# Mutating a minibinder against TsaE

The target is the bacterial tRNA threonylcarbamoyladenosine biosynthesis protein TsaE.

Target sequence: MPSRRLLADETATRTAGGKLARLVKPPLFVALKGELGAGKTTFAGGFAAGLGHKGAVASPTFAMVNEYRKLTPRVVHMDLYRAGPLDLPGLALEEYFEDAGAVCLVEWPENAGDLLPKDRLEVTLHHAKEGRTLAWHGTGARSKALAAKWRP

Starting binder sequence: FDSAEEAFKELIEAPRRNPKNAIKIKLEVLAKIRKELSPEQLKEFRRIQKKYAKEKYGLKEID

Computed backbone of the complex, before any changes:
């Protein structure tokens, strides 16, 4: 049964991302689900900031992949909103997913289907009357251990 | 496969011959590539794949 929490505002969403960043060890894959505007990019920005990134974080919707090479661990932020099944072969996603030194944050992971790693942290954000609901669970041993430790 | 270039061409073309199964086919072709290519050929294959992705989809590196 997935864990759930109410996030009161944008700052809470950003803080949840930063708290996760403090716990991660690579490799890690985070599947960020939720409707448009539900806070996925705010969460990713908080995550990057938690690792020391100082700049703005925007969704890579058109570029599909933003790679933050100076962070430790390295962060790969993907947005697959525009990715059709015939785009996936050329994107080299599996190389990013298999990178032992990286953490992947993937928005719209549904579009990658079975390409996704089996061991992943699934994070879902939904609009709520006031703020957002956050739900999370792991699908494998490493992600389940992380899900149990994470206190967004 | 005889070369990294041939392997990459098949990775792109095979899914197009059966779009309904594109993801499954990509996974099958990748498994074959990893099994059949030498380490040097696989390194070249990944270079070709990344170049294609950068040119077609505009991958960004953030500093």

All structures and binding outcomes here are predictions, untested by experiment.

## 1. A22Q and I62H

The starting design, our first incumbent, has no reliable pose, so binder Ala22 (helix 2) and Ile62 (the strand) have no assignable contacts. Would I regret ordering A22Q with I62H?

Probably; predicted binding gets worse. The mutant also lacks a reliable pose, leaving the loss unexplained.

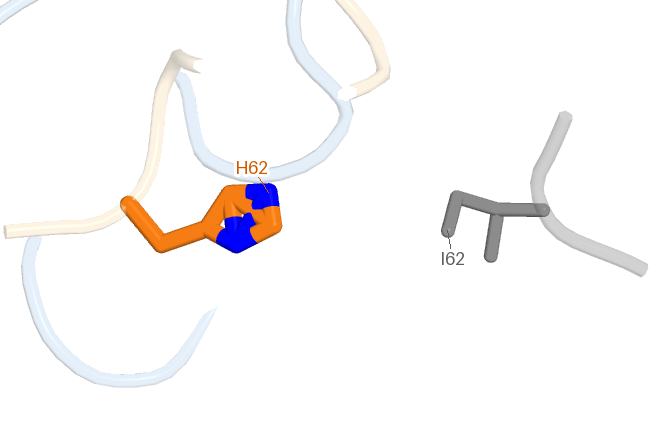
I62H, with the old binder laid onto the new pose, the old side chain gray and the new orange; target residues, blue in close-ups, are too distant to appear. Only one of the repeated predictions is pictured each time, with dashes for its possible hydrogen bonds; the text follows the consensus of the predictions, so the two can differ.

## 2. R34Y and D63H

Binder Arg34 (helix 2) and Asp63 (the terminal loop) likewise have no known partners. Do R34Y and D63H make a better binder than the incumbent?

No, the mutant is predicted to be poorer. Two charges are removed, but no trustworthy pose shows whether either matters.

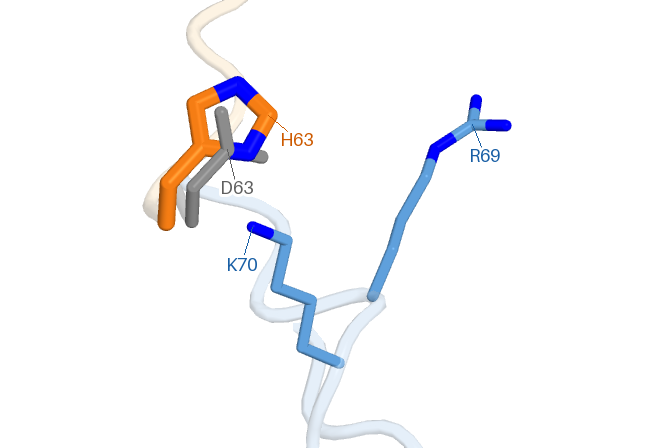
D63H, with target Arg69 and Lys70.

## 3. I12A and R46Q

Binder Ile12 (helix 1) and Arg46 (helix 3) cannot be placed against the target either. Are I12A and R46Q likely to reinforce the interaction?

No, they are predicted to undermine it. Docking remains uncertain, and neither mutation can be singled out.

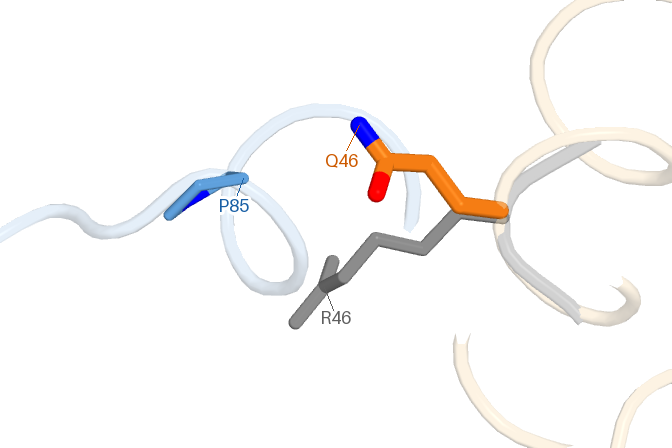
R46Q, with target Pro85 and the old binder laid onto the new pose.

## 4. R46E

R46E reverses the charge of binder Arg46, whose partners are undefined. What is its likely effect?

A loss in predicted binding. The position may disfavor negative charge, though no dependable contacts support that inference.

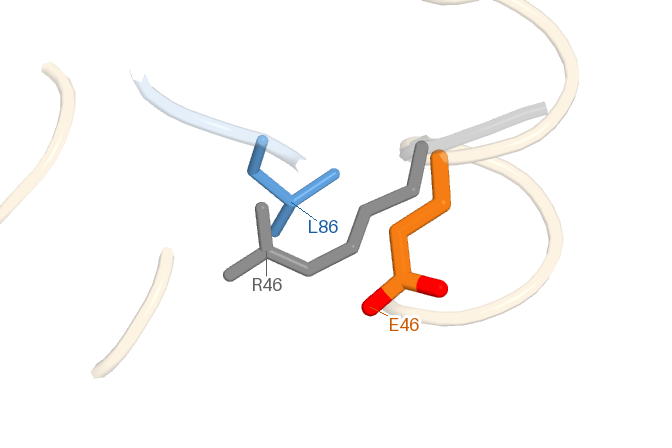
R46E, with target Leu86 and the old binder laid onto the new pose.

## 5. R46Q and K50R

Binder Arg46 and Lys50 lie a turn apart on helix 3, without established contacts. Does the R46Q, K50R mutant retain, exceed or fall short of the incumbent's binding?

It is predicted to fall short. No convincing pose emerges to explain why, and the starting design stays.

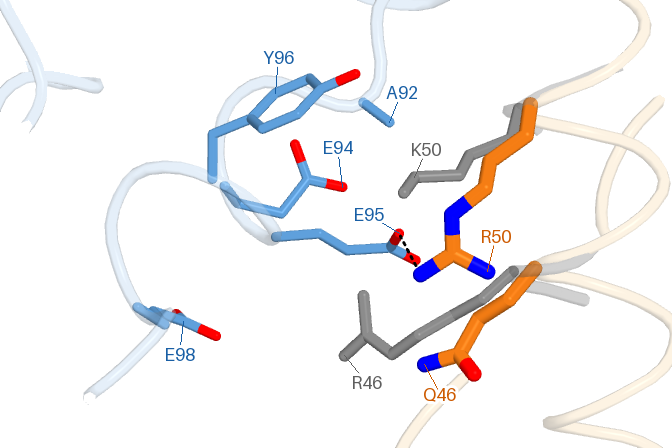
K50R and R46Q, with target Ala92, Glu94, Glu95, Tyr96 and Glu98.

## 6. Q49R and L59I

Binder Gln49 (helix 3) and Leu59 (the following loop) also have unknown partners. Would I regret ordering Q49R with L59I?

No, predicted binding improves, and both mutations are carried forward. In a now credible pose, binder Arg49 hydrogen-bonds to the backbone of target Pro89, rests against Ala92 and forms a salt bridge with Glu94. Binder Ile59 meets target Val65 and Glu67. Arginine's reach and charge plausibly suit this acidic helix, but either mutation could be responsible.

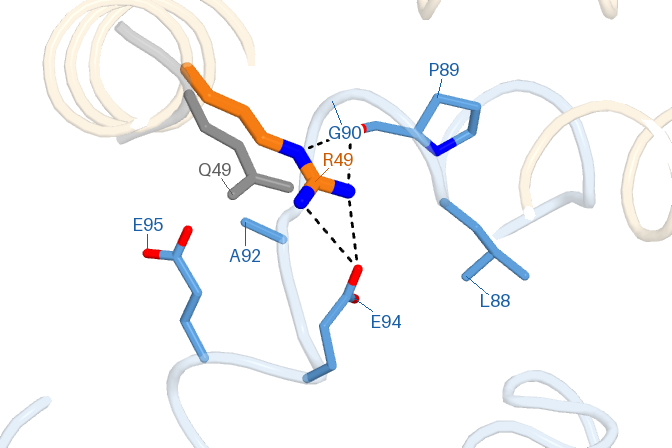
Q49R, with target residues including Pro89, Ala92 and Glu94.

## 7. K26R and A53V

Binder Lys26 (helix 2) lies against target Leu88 and Pro89 and pairs with Glu94, while binder Ala53 (helix 3) touches target Leu91. Do K26R and A53V make a better binder?

No, predicted binding is poorer, and the pose becomes unreliable. Both side chains grow, so crowding at either site is a possible cause.

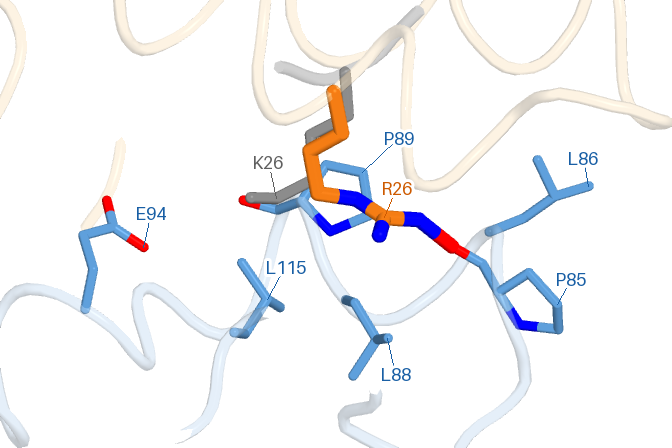
K26R, with target residues including Leu88, Pro89 and Glu94.

## 8. L27R

Binder Leu27 (helix 2) only grazes target Asp114 and Leu115. Is L27R likely to reinforce the interaction?

Yes, the predicted gain is large, and this mutant becomes the incumbent. Binder Arg27 forms a salt bridge with target Asp114, apparently replacing an underused hydrophobic group with a complementary charge. Binder Pro15 and Leu30 also gain contact with target Pro89 and Glu94, respectively.

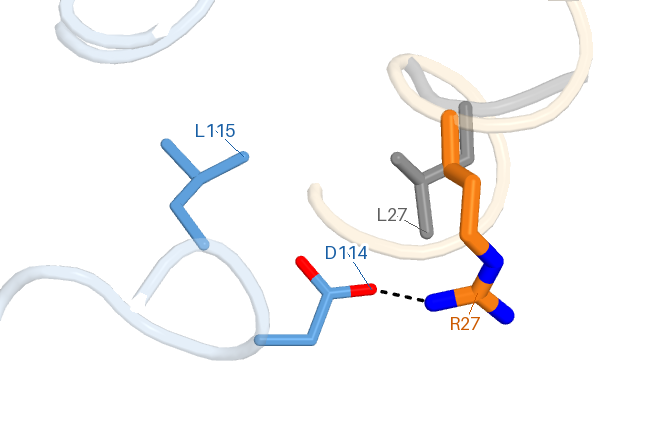
L27R, with target Asp114 and Leu115.

## 9. I59A and E61I

Binder Ile59 sits against target Val65 and Glu67. Binder Glu61, in the strand, forms a salt bridge with target Arg69 but lies near the like-charged Glu67. What is the likely effect of I59A with E61I?

A large loss in predicted binding. Binder Ala59 hardly reaches target Ala63, Val65 and Tyr96, and binder Ile61 touches target Arg69 without pairing charges. Binder Pro15 also leaves target Pro89. Lost hydrophobic bulk at position 59 may contribute, but the mutations are not separated.

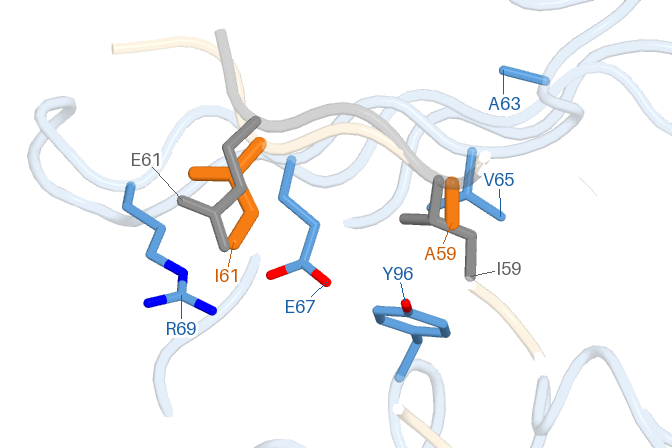
I59A and E61I, with target residues including Val65, Glu67 and Arg69.

## 10. D63N

Binder Asp63 just brushes target His53 and Lys70. Does D63N retain, exceed or fall short of the incumbent's binding?

It roughly retains predicted binding and is not adopted. Binder Asn63 settles against target Lys70, a contact at the chain's end that seems to add little alone.

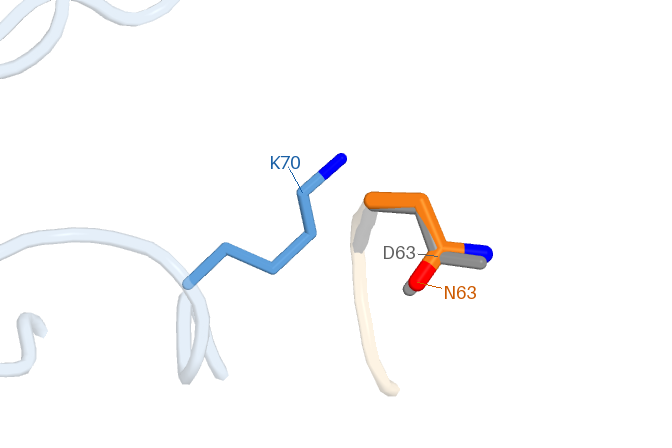
D63N, with target Lys70.

## 11. K26M and I59L

Binder Lys26 contacts target Leu88, Pro89 and Glu94, and binder Ile59 contacts target Val65 and Glu67. Would I regret ordering K26M with I59L?

Not really; predicted binding is about unchanged, and the incumbent stays. Binder Met26 trades the salt bridge for contact with target Leu115, while binder Leu59 swaps target Glu67 for Tyr96. Binder Arg34 and Arg49 gain salt bridges to target Glu94 and Glu95, respectively, but binder Leu30 and Ala53 lose packing. These changes may cancel.

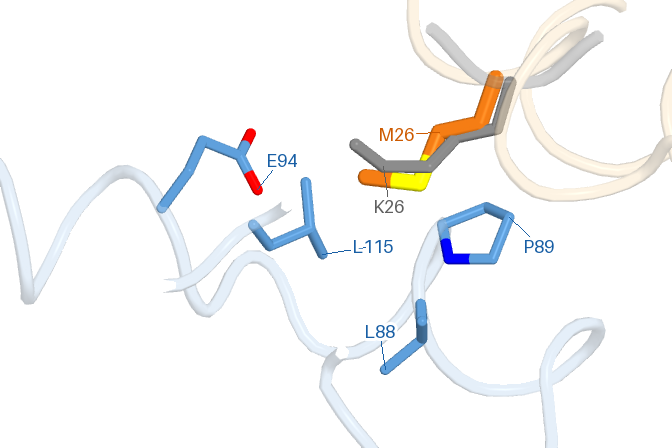
K26M, with target Leu88, Pro89, Glu94 and Leu115.

## 12. K26Y and E61R

Binder Lys26 pairs with target Glu94, and binder Glu61 with target Arg69. Do K26Y and E61R make a better binder?

No, the designs are predicted to be on par, so neither mutation is kept. Binder Tyr26 covers target Leu88, Pro89 and Leu115 and hydrogen-bonds to Glu94. Binder Arg61 still touches target Arg69 but brings positive charge near it and Lys70. Added packing may offset repulsion, or the original salt bridges may matter little.

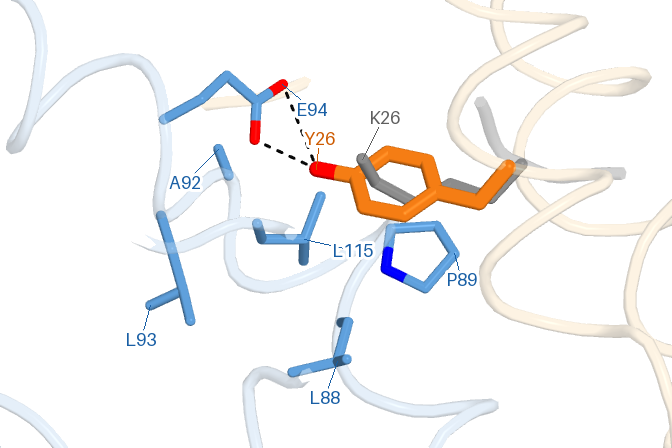
K26Y, with target residues including Leu88, Pro89, Glu94 and Leu115.

## 13. K50M and E61L

Binder Lys50 sits near the like-charged target Arg69, the partner of binder Glu61. Are K50M and E61L likely to reinforce the interaction?

No, they are expected to undermine it. Binder Met50 lies against target Glu95 and Tyr96, and binder Leu61 against target Glu67 and Arg69. These contacts perhaps fail to repay the losses: the salt bridge goes, binder Arg16 leaves target Leu86, and binder Ile59 leaves target Glu67.

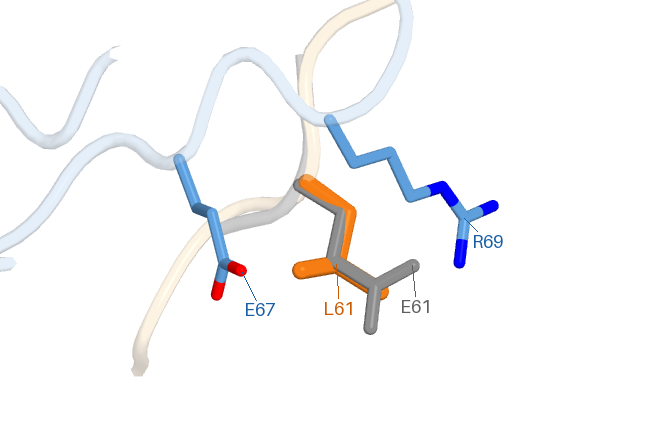
E61L, with target Glu67 and Arg69.

## 14. K26M and D63N

Binder Lys26 touches target Leu88, Pro89 and Glu94, while binder Asp63 skims target His53 and Lys70. What is the likely effect of combining K26M and D63N?

A gain in predicted binding, and both join the incumbent. Binder Met26 nestles against target Leu88, Pro89 and Leu115, and binder Asn63 meets target Lys70. Binder Arg49 adds a salt bridge to target Glu95, although binder Leu30 loosens from target Glu94. Since D63N alone changes little, methionine probably helps here by matching the hydrophobic patch, though it brings no net gain alongside I59L.

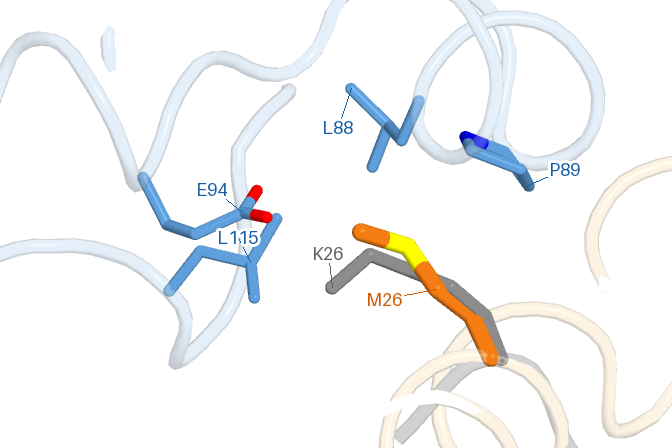
K26M, with target Leu88, Pro89, Glu94 and Leu115.

## 15. L11F

Binder Leu11 (helix 1) rests on target Pro89. Does L11F retain, exceed or fall short of the incumbent's binding?

It is predicted to fall far short. Binder Phe11 still touches target Pro89, but binder Pro15 no longer does. The bulkier ring may disturb the fit around the target's proline.

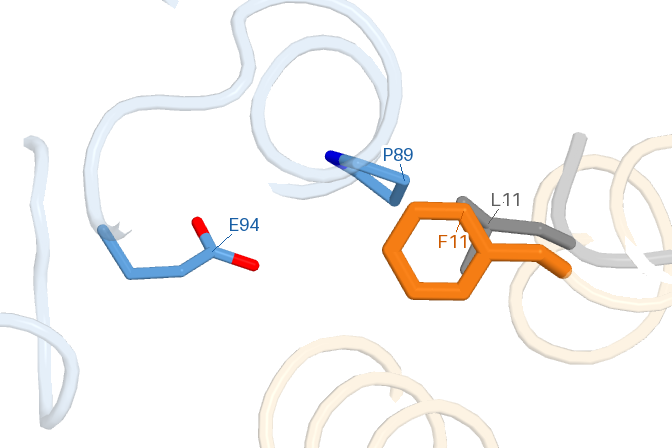
L11F, with target Pro89 and Glu94.

## 16. L11F and L30F

Binder Leu11 touches target Pro89, while binder Leu30 (helix 2) scarcely reaches target Glu94. Would I regret ordering L11F with L30F?

Probably; predicted binding gets much worse. Neither ring gains a partner, and binder Pro15 leaves target Pro89. Binder Arg34 and Arg49 lose their respective salt bridges to target Glu98 and Glu95. L11F alone could account for the drop, and L30F does not rescue it.

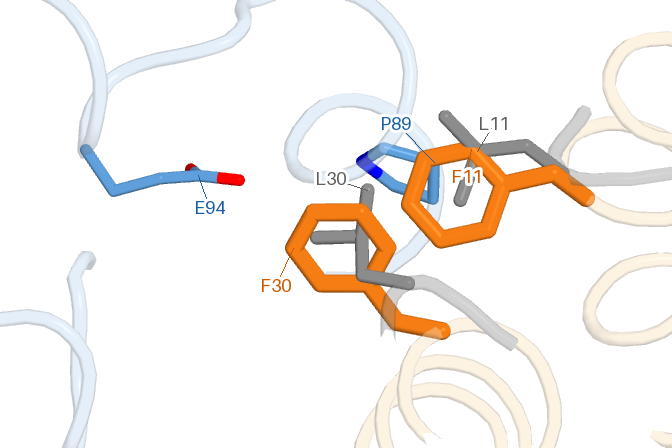
L11F and L30F, with target Pro89 and Glu94.

## 17. R34Y and R49I

Binder Arg34 pairs with target Glu94 and Glu98. Binder Arg49 engages target Glu94, Glu95, Ala92 and the Pro89 backbone. Do R34Y and R49I make a better binder?

No, predicted binding is far poorer, and no reliable pose remains. Removing two positive charges from this acidic patch is the likely cause, though each mutation's share is unknown.

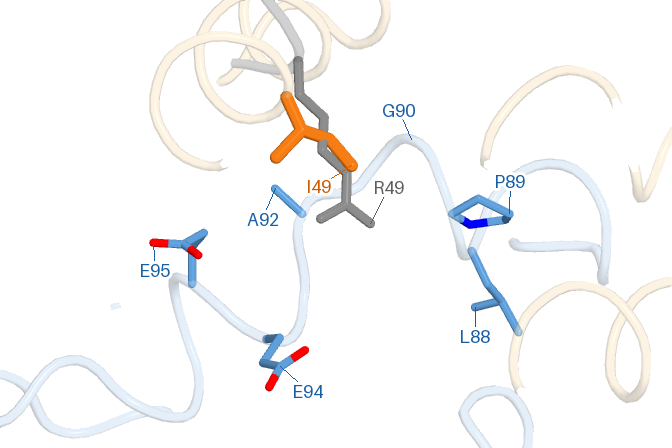
R49I, with target residues including Pro89, Ala92, Glu94 and Glu95.

## The resulting design

Mutant 14 is the overall best, carrying K26M, L27R, Q49R, L59I and D63N. It has a confidently modelled interface and far better predicted binding than the start.

Final sequence: FDSAEEAFKELIEAPRRNPKNAIKIMREVLAKIRKELSPEQLKEFRRIRKKYAKEKYGIKEIN

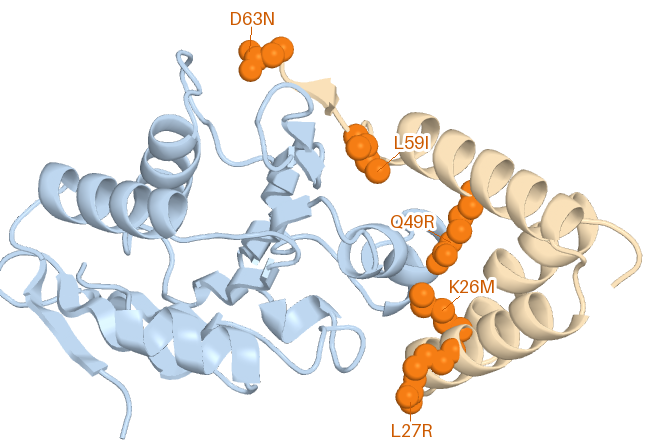
The final complex, with the target pale blue, the binder pale orange and side chains that differ from the start as orange spheres.

## What TsaE wants from a binder

The predictions favor arginines facing the target's acidic residues. The clearest case is binder Arg27 opposite target Asp114. Binder Arg34 and Arg49 together engage target Glu94, Glu95 and Glu98, though their evidence comes from paired mutations.

They also favor well-fitted hydrophobic side chains: binder Leu11, Ile12 and Pro15 around target Pro89, binder Met26 against target Leu88 and Leu115, and isoleucine or perhaps leucine at binder position 59 against target Val65. In the model, binder Tyr57 hydrogen-bonds to target Asp87, and binder Lys60 and Ile62 pair their backbones with the target's strand, but no mutant isolates these contacts.

The predictions argue against phenylalanine at binder position 11 and against removing Arg34 and Arg49 together. Less certainly, because the mutations come in pairs, they disfavor shrinking Ile59, making Glu61 hydrophobic, and introducing Arg26 with Val53.